Q: The target is a cohesin domain-containing protein from Acidobacteriota: MTQPAGSTFAVNVLLTGAQNVYSVPLQVSYDPKVLQVVNVSNGGLLSQDGQAVALVHRDDEQSGALQITATRPPGSAGISGQGAVVTLTFMAKASGQSTLTISKGGAKDPSMQSLPVSGAVATVTVQ

The starting antibody Fv is: VH: EVQLVESGGGLVQPGGSLRLSCAASGFTSSSYLMHWVRQAPGKGLEWVASIWTDTGSTYYADSVKGRFTISADTSKNTAYLQMNSLRAEDTAVYYCARDSKDTNRGWFWYWGQGTLVTVSS VL: DIQMTQSPSSLSASVGDRVTITCRASQSTENLYAWYQQKPGKAPKLLIYSASNLASGVPSRFSGSRSGTDFTLTISSLQPEDFATYYCQQAIRTPFTFGQGTKVEIK

Folding the sequences together gives this model.
């Protein structure tokens, strides 16, 4: 995707084929010379039944590493389906390219058992 | 705890130059967006320029492009606005502003109190 | 460039009134806009960011909303300290642009 320098844009982190998903830890790698994280928000998938989602995130701007954990309320059932787990908002700082590497290491069911998930890679070009 | 203090304003003739400073204190983030915003007497707000303090990437309003240069010295937690070829329409209170230390989203969370620049013969 | 057109340019209202100020963007800004309050002789103060989020320390009587390219600041019950000029601002891309302002006067 292509964005002008000085612009702000959103990226949805999709989970396809979710079955009984309770918690999703994510790591997002980006080039901090090219992009700035400006917001992390709920994507809607884990709250599609109306339950609140606890969204904890930490951005290491020096390395370009963004850690996110989206978790359903204690004692709730998992969610099945497809959709956005989180929405990431970036600002394009300077011309260049940034690879976005999104890993979904160890999505968990309500019993904290690991579920199979796949990562994603995207490229953002800033002009 | 956080504070922005502008300095360097004054009276200058058309065609002259001034350098404004914005000293920041109480901030801990190494990456933030610093802005200059001006307000002519009795008028609205006009964004002038911005800088990312980590990379030095800059953006300018068309009205000042080529005449004004924004810069930052992170070792002093200070941003600058070098204003050259000043015109009467540059007369304004100049504010520095910056985004939140928790987010860098181009929002003007913190403002200084402003410094007056008057351009007249 | 994205132009922000604010209305009304001024209004008078009584304490306790519901006040609505609108801002129209010339192009889509998504939810990337803000509202500022400025009292005479003072610097502006951020009220609302990202469409509807209250900035720290802003009273809950302030709220923001969006319908397409129309953005609304609402003061649900006007207080004497709300006498000020209000500015909208888009933050989706440079040049960052402000509305021309709305002056709110208390009757």
């Amino acid at each position: 995707m292509t964005q002008p320098a000085g612009s702000t844009f959103a990226v949805n982190v999709l989970l396809t084929g979710a079955q009984n998903v309770y918690s999703v830890p994510l790591q997002v790698s980006y080039d901090p010379k090219v992009l700035q994280v400006v917001n992390v928000s709920n994507g809607g998938l884990l709250s599609q039944d109306g339950q609140a989602v606890a969204l904890v995130h930490r951005d290491d701007e020096q390395s370009g590493a963004l850690q996110i954990t989206a978790t359903r309320p204690p004692g709730s059932a998992g969610i099945s389906g497809q959709g956005a787990v989180v929405t990431l908002t970036f600002m394009a700082k300077a011309s260049g390219q940034s690879t976005l590497t999104i890993s979904k290491g160890g999505a968990k069911d309500p019993s904290m058992q690991s579920l199979p998930v796949s990562g994603a890679v995207a490229t953002v070009t800033v002009q | 705890e956080v504070q922005l203090v502008e300095s360097g304003g004054g009276l200058v003739q058309p065609g002259g130059s001034l350098r404004l400073s914005c000293a920041a204190s109480g901030f801990t983030s190494s990456s933030y967006l610093m802005h200059w915003v001006r307000q002519a007497p009795g008028k609205g707000l006009e964004w002038v320029a911005s800088i990312w303090t980590d990379t030095g990437s800059t953006y300018y309003a068309d009205s000042v492009k080529g005449r004004f240069t924004i810069s930052a010295d992170t070792s002093k937690n200070t941003a600058y606005l070098q204003m050259n070829s000043l015109r009467a329409e540059d007369t304004a209170v100049y504010y520095c502003a910056r985004d939140s230390k928790d987010t860098n989203r181009g929002w003007f969370w913190y403002w200084g109190q402003g410094t007056l620049v008057t351009v007249s013969s | 460039d994205i132009q922000m057109t604010q209305s009304p340019s001024s209004l008078s209202a009584s304490v306790g009134d519901r006040v609505t100020i609108t801002c129209r963007a010339s192009q889509s800004t998504e939810n990337l806009y803000a509202w500022y309050q400025q009292k005479p002789g003072k610097a502006p103060k951020l009220l609302i960011y990202s469409a509807s989020n209250l900035a720290s320390g802003v009273p809950s009587r302030f709220s923001g909303s969006r319908s397409g390219t129309d953005f609304t600041l609402t003061i649900s019950s006007l207080q004497p300290e709300d006498f000020a000029t209000y500015y909208c601002q888009q933050a989706i891309r440079t040049p960052f642009t402000f509305g021309q302002g709305t002056k709110v006067e208390i009757k």

A: All structures and outcomes here are computed predictions, not experimental measurements.

Q: The first trial is H:G106→L in CDR-H3, with H: and L: marking the heavy and light chains, each numbered sequentially, and target residues unprefixed. What happens?

A: The change is predicted to improve binding. Glycine has no lasting contact, whereas leucine rests against T8, V38 and M91 on the target's strands. H:L33 loses its contact with M91, but covering this largely nonpolar patch with a hydrophobic side chain probably more than compensates. This design becomes the baseline.

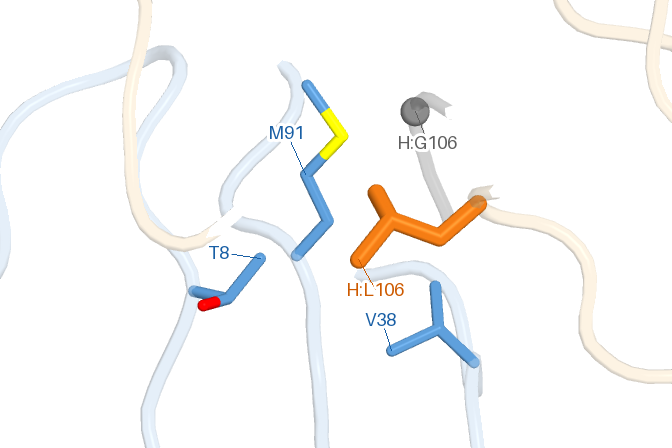
H:G106→L beside T8, V38 and M91, with the old side chain gray, the new one orange and target residues blue. Only one of the repeated predictions is pictured each time, with dashes for its possible hydrogen bonds; the text goes by what most predictions agree on, which may be fewer bonds.

Q: What about H:T55→V in CDR-H2, together with H:L106→G?

A: That pair is predicted to impair binding. Valine keeps threonine's contact with K33 and adds K93, both in target loops. Glycine, however, gives up T8, V38 and M91, while H:L33 returns to M91. Undoing the previous gain is the likely cause, and the baseline keeps H:T55 and H:L106.

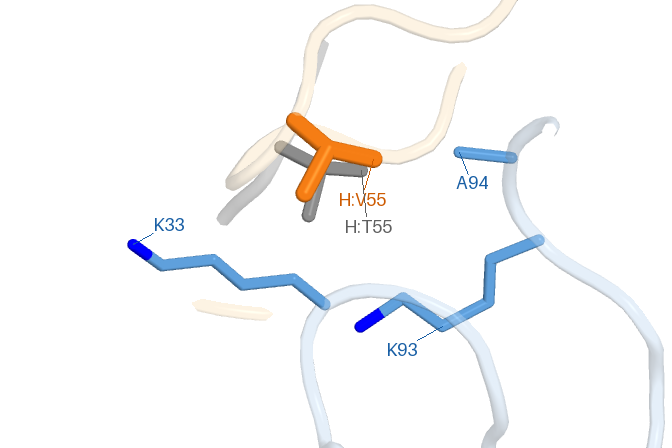
H:T55→V with target residues K33, K93 and A94.

Q: How do L:L32→H in CDR-L1 and L:T94→H in CDR-L3 fare?

A: They are predicted to impair binding severely, and both are dropped. L:H32 lies against T89 instead of T8. L:H94 keeps the backbone hydrogen bond with G6 but trades packing there for a further hydrogen bond, and H:Y59 loses contact with M91. Polar rings may fit these spots poorly, though neither change can be blamed alone.

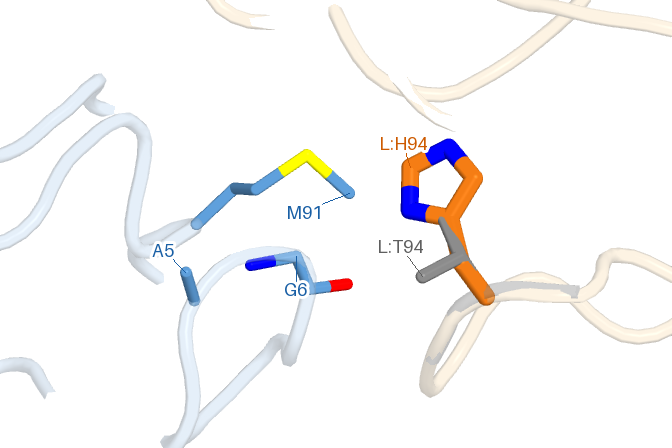
L:T94→H near target residues A5, G6 and M91.

Q: And H:K101→R with H:N104→D, both in CDR-H3?

A: Predicted binding stays about the same, so the baseline stands. Arginine preserves lysine's positive charge and its salt bridge with E61. Aspartate, like asparagine, only grazes V38 and N39, which may be why its charge matters little. H:L106 loses contact with T8 at no evident cost.

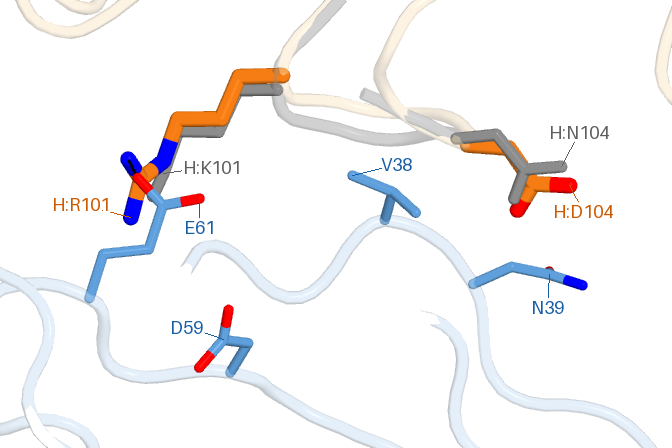
H:K101→R and H:N104→D with target residues V38, N39, D59 and E61.

Q: What comes of combining H:W109→Y in CDR-H3 with L:L32→F, L:R93→K and L:F96→Y?

A: There is little effect on predicted binding, and none is kept. L:F32 retains T8 and adds T89. In CDR-L3, L:K93 rests on S7 as arginine does, and L:Y96 still only brushes M91. Neither H:W109 nor its replacement steadily engages the target, while H:L33 regains M91. These fairly conservative swaps seem to preserve what matters.

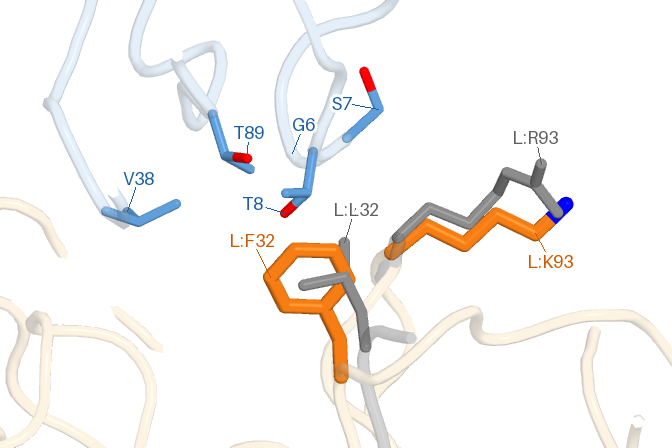
L:L32→F and L:R93→K with target residues G6, S7, T8, V38 and T89.

Q: What does H:W52→Y do on its own in CDR-H2?

A: It is predicted to impair binding greatly. Tryptophan spans Q36, M91 and K93, and with tyrosine the antibody cannot be placed reliably, so the new contacts are unknown. The broad indole ring presumably covers a surface that a smaller aromatic ring cannot. H:W52 stays.

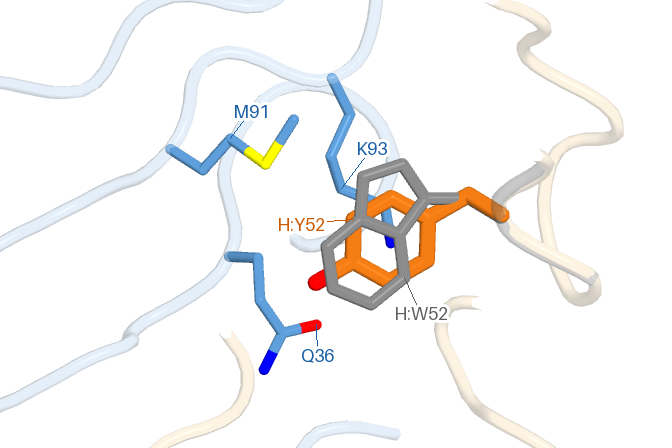
H:W52→Y laid onto the baseline's pose, beside Q36, M91 and K93.

Q: Next come H:S57→G and H:Y59→S in CDR-H2, plus L:I92→R and L:R93→E in CDR-L3. What is the result?

A: This set is predicted to impair binding sharply and is discarded. In the baseline, H:S57 and H:Y59 hydrogen-bond to the backbone of K93, and the tyrosine lies against A5, G6 and M91. L:I92 bonds to T8 through its backbone, and L:R93 leans on S7. The variant has no trustworthy arrangement to compare. Losing the ring is a plausible cause, but the added glycine flexibility and altered charges could also contribute.

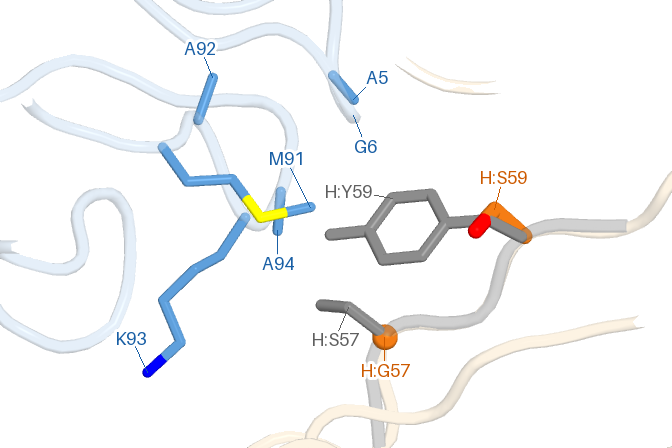
H:Y59→S and H:S57→G laid onto the baseline's pose, near A5, G6, M91, A92, K93 and A94.

Q: How about H:S31→N in CDR-H1 with L:A91→V in CDR-L3?

A: Together they are predicted to improve binding, and both enter the baseline. Serine only skims E61, while asparagine's longer amide side chain hydrogen-bonds to Q36 and E61. L:V91, like alanine, hardly reaches T8. Elsewhere, H:R105 gains a backbone-to-backbone hydrogen bond with V38, and H:L106 loses T8. The new bonds are a reasonable explanation, although the two changes are not tested separately.

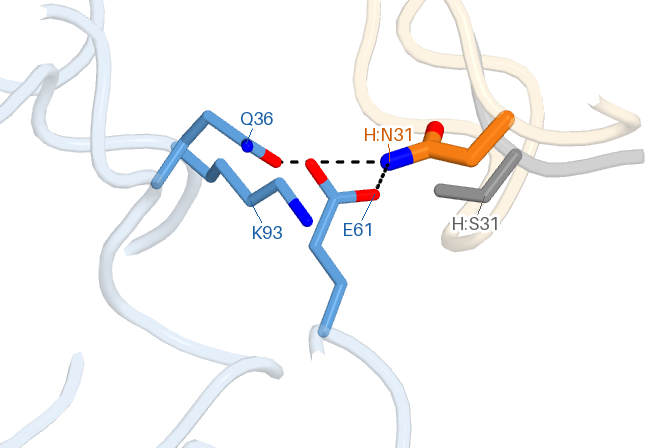
H:S31→N with target residues Q36, E61 and K93.

Q: What follows from H:Y59→R and L:F96→L?

A: The pair is predicted to impair binding heavily, leaving the baseline as it is. Tyrosine covers G6 and M91 and bonds to the K93 backbone, while L:F96 lightly touches G6 and M91. No dependable complex emerges for the variant. Both changes remove aromatic rings near M91, and a flexible, charged arginine may be a poor substitute on that surface.

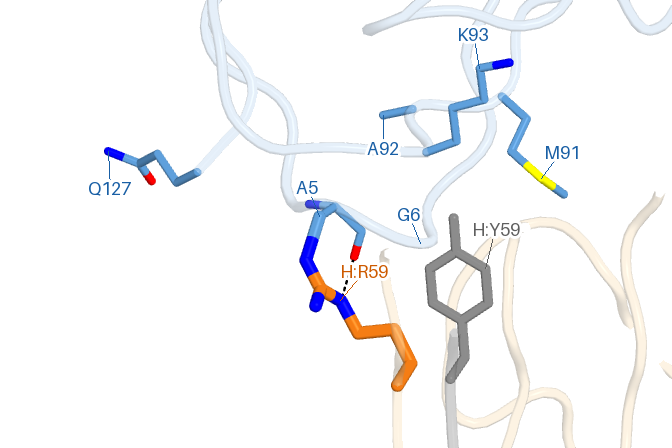
H:Y59→R with target residues A5, G6, M91, A92, K93 and Q127.

Q: And if H:T55→V is paired with L:R93→K?

A: Binding is predicted to be essentially unchanged, and neither is carried forward. Valine sits against K33 just as the similarly shaped threonine does, and lysine takes over arginine's contact with S7. The unaltered contacts fit the outcome.

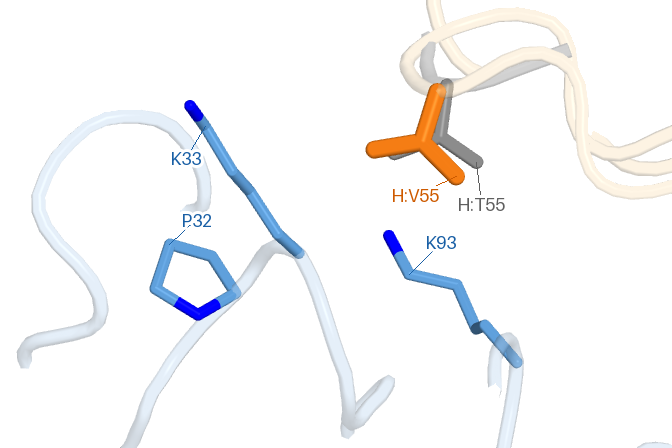
H:T55→V beside target residues P32, K33 and K93.

Q: What happens with H:Y59→F and H:N104→D?

A: Predicted binding holds roughly level, so the baseline remains. Phenylalanine cannot make tyrosine's hydrogen bond to the K93 backbone, but it keeps G6 and M91 and also presses against A5 and K93. H:D104 touches N39 as asparagine does. Alongside the serine and arginine variants, this suggests that the ring of H:Y59 matters more than its hydroxyl, though each of those trials includes other changes.

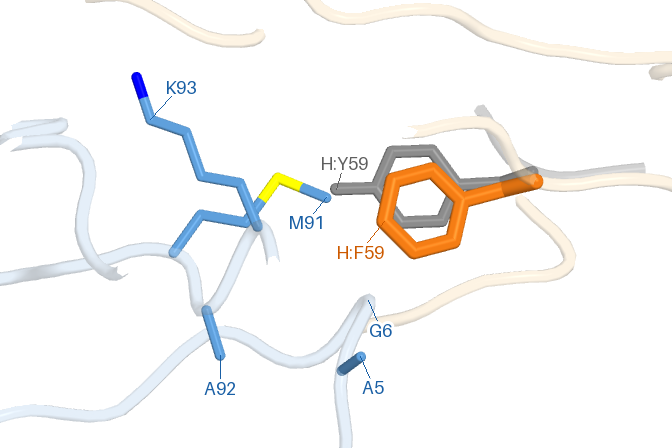
H:Y59→F with target residues A5, G6, M91, A92 and K93.

Q: How does H:L106→P turn out?

A: Proline is predicted to impair binding, so leucine stays. Both touch V38 and M91, but the neighbouring H:R105 loses its packing and backbone hydrogen bond with V38 and rests on Q36 instead. Proline's restricted backbone probably reshapes the loop enough to spoil its pairing with that target strand.

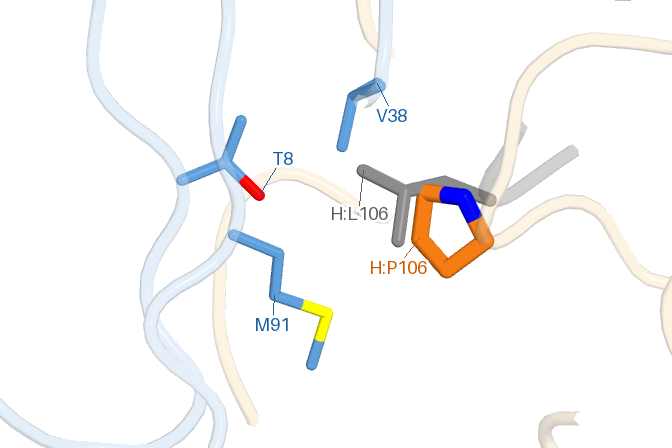
H:L106→P beside target residues T8, V38 and M91.

Q: What about H:S29→L in CDR-H1 together with H:T55→V?

A: This combination is predicted to improve binding and becomes the baseline. Neither H:S29 nor H:L29 has a stable target contact. Valine keeps K33 and adds K93, perhaps suiting the hydrocarbon stems of these lysines. Yet the earlier pairs containing H:V55 bring no gain, so an indirect effect of H:L29 on loop shape is also possible, and the credit cannot be divided.

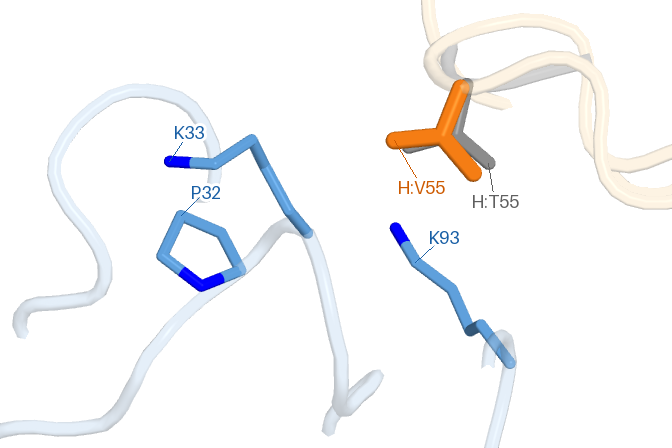
H:T55→V with target residues P32, K33 and K93.

Q: What is the effect of H:S100→R in CDR-H3?

A: It is predicted to impair binding and is not adopted. Neither side chain makes steady contact with the target, but H:K101 loses its salt bridge with E61, while H:R105 gains packing and a hydrogen bond at Q36. A bulky, positive residue may rearrange the loop at a cost those new contacts do not repay.

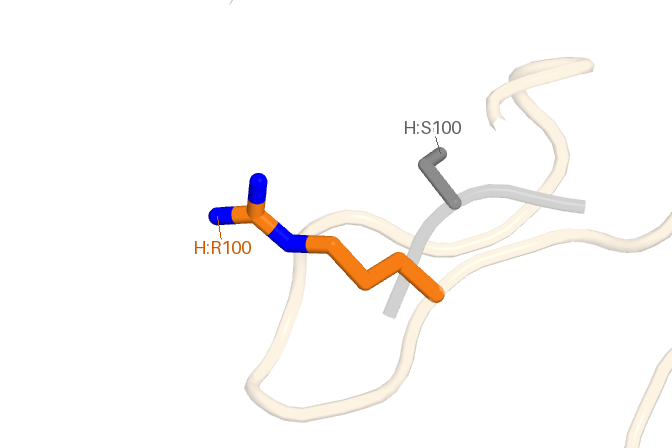
H:S100→R, with no target residue near enough to be drawn.

Q: How do H:D102→G, H:T103→Q and H:W107→F in CDR-H3 fare alongside L:E30→G in CDR-L1?

A: As a group they are predicted to improve binding, and all join the baseline. Threonine only grazes V38, and the longer glutamine also brushes N39 and H57. The other changed positions have no persistent contact before or after, though L:L32 now reaches V38. These small differences do not clearly explain the gain. Removing negative charges or letting the loops settle differently might contribute.

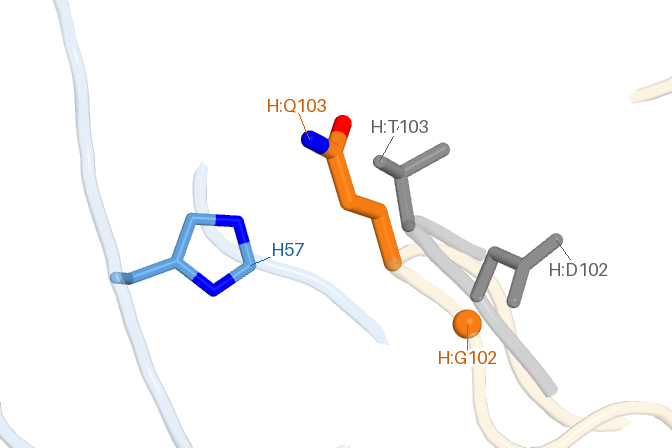
H:T103→Q and H:D102→G with target residue H57.

Q: And L:L32→Y by itself?

A: Tyrosine is predicted to impair binding, so leucine is retained. The ring keeps V38 but exchanges T8 for T89. Meanwhile H:N104 loses its hydrogen bond to N39, and H:Y59 picks up A5. Since phenylalanine appears in a neutral combination and histidine in a very unfavorable one, polarity may be more troublesome here than ring size alone.

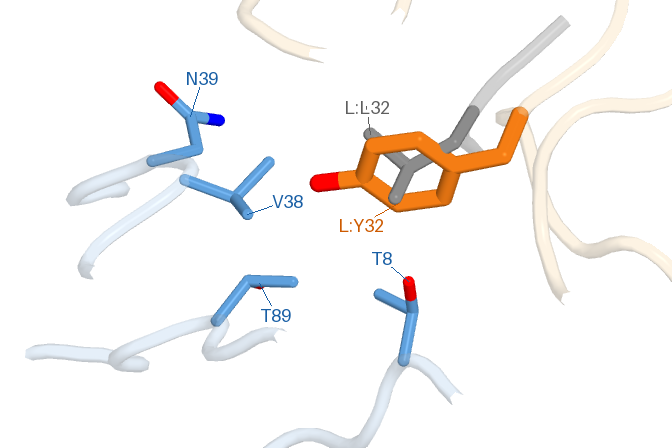
L:L32→Y with target residues T8, V38, N39 and T89.

Q: Which design is best overall?

A: It carries H:S29→L, H:S31→N, H:T55→V, H:D102→G, H:T103→Q, H:G106→L, H:W107→F, L:E30→G and L:A91→V. Together these are predicted to improve binding greatly over the start, and the interface is modelled with confidence.

Its sequence is: VH: EVQLVESGGGLVQPGGSLRLSCAASGFTLSNYLMHWVRQAPGKGLEWVASIWTDVGSTYYADSVKGRFTISADTSKNTAYLQMNSLRAEDTAVYYCARDSKGQNRLFFWYWGQGTLVTVSS VL: DIQMTQSPSSLSASVGDRVTITCRASQSTGNLYAWYQQKPGKAPKLLIYSASNLASGVPSRFSGSRSGTDFTLTISSLQPEDFATYYCQQVIRTPFTFGQGTKVEIK

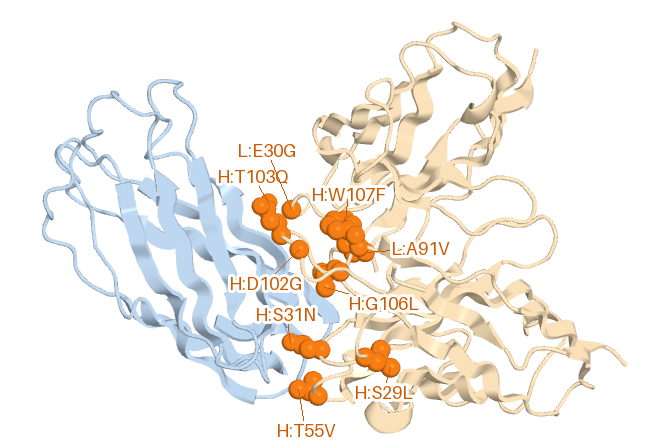
The whole final complex, with the target pale blue, the binder pale orange and side chains that differ from the start as orange spheres.

Q: What does this target want from a binder?

A: The predictions favor hydrophobic cover around M91 and V38. That means tryptophan at H:52, leucine at H:106, probably an aromatic ring at H:59, and a nonpolar residue such as leucine at L:32 against T8 and V38. L:F96 also lies on M91, and H:V55 meets K33 and K93.

Around that patch, they favor polar partners: H:N31 and H:R105 for E61, H:N104 for N39, the negative H:D54 for the charge of K93, and H:S57 for its backbone. Backbone hydrogen bonds from H:R105, L:I92 and L:T94 to V38, T8 and G6, respectively, suggest that loop shape matters too, though most of these roles are not tested singly.

They disfavor tyrosine at H:52, glycine or proline at H:106, arginine at H:100 and polar rings at L:32. With less certainty, they also argue against giving up the ring at H:59.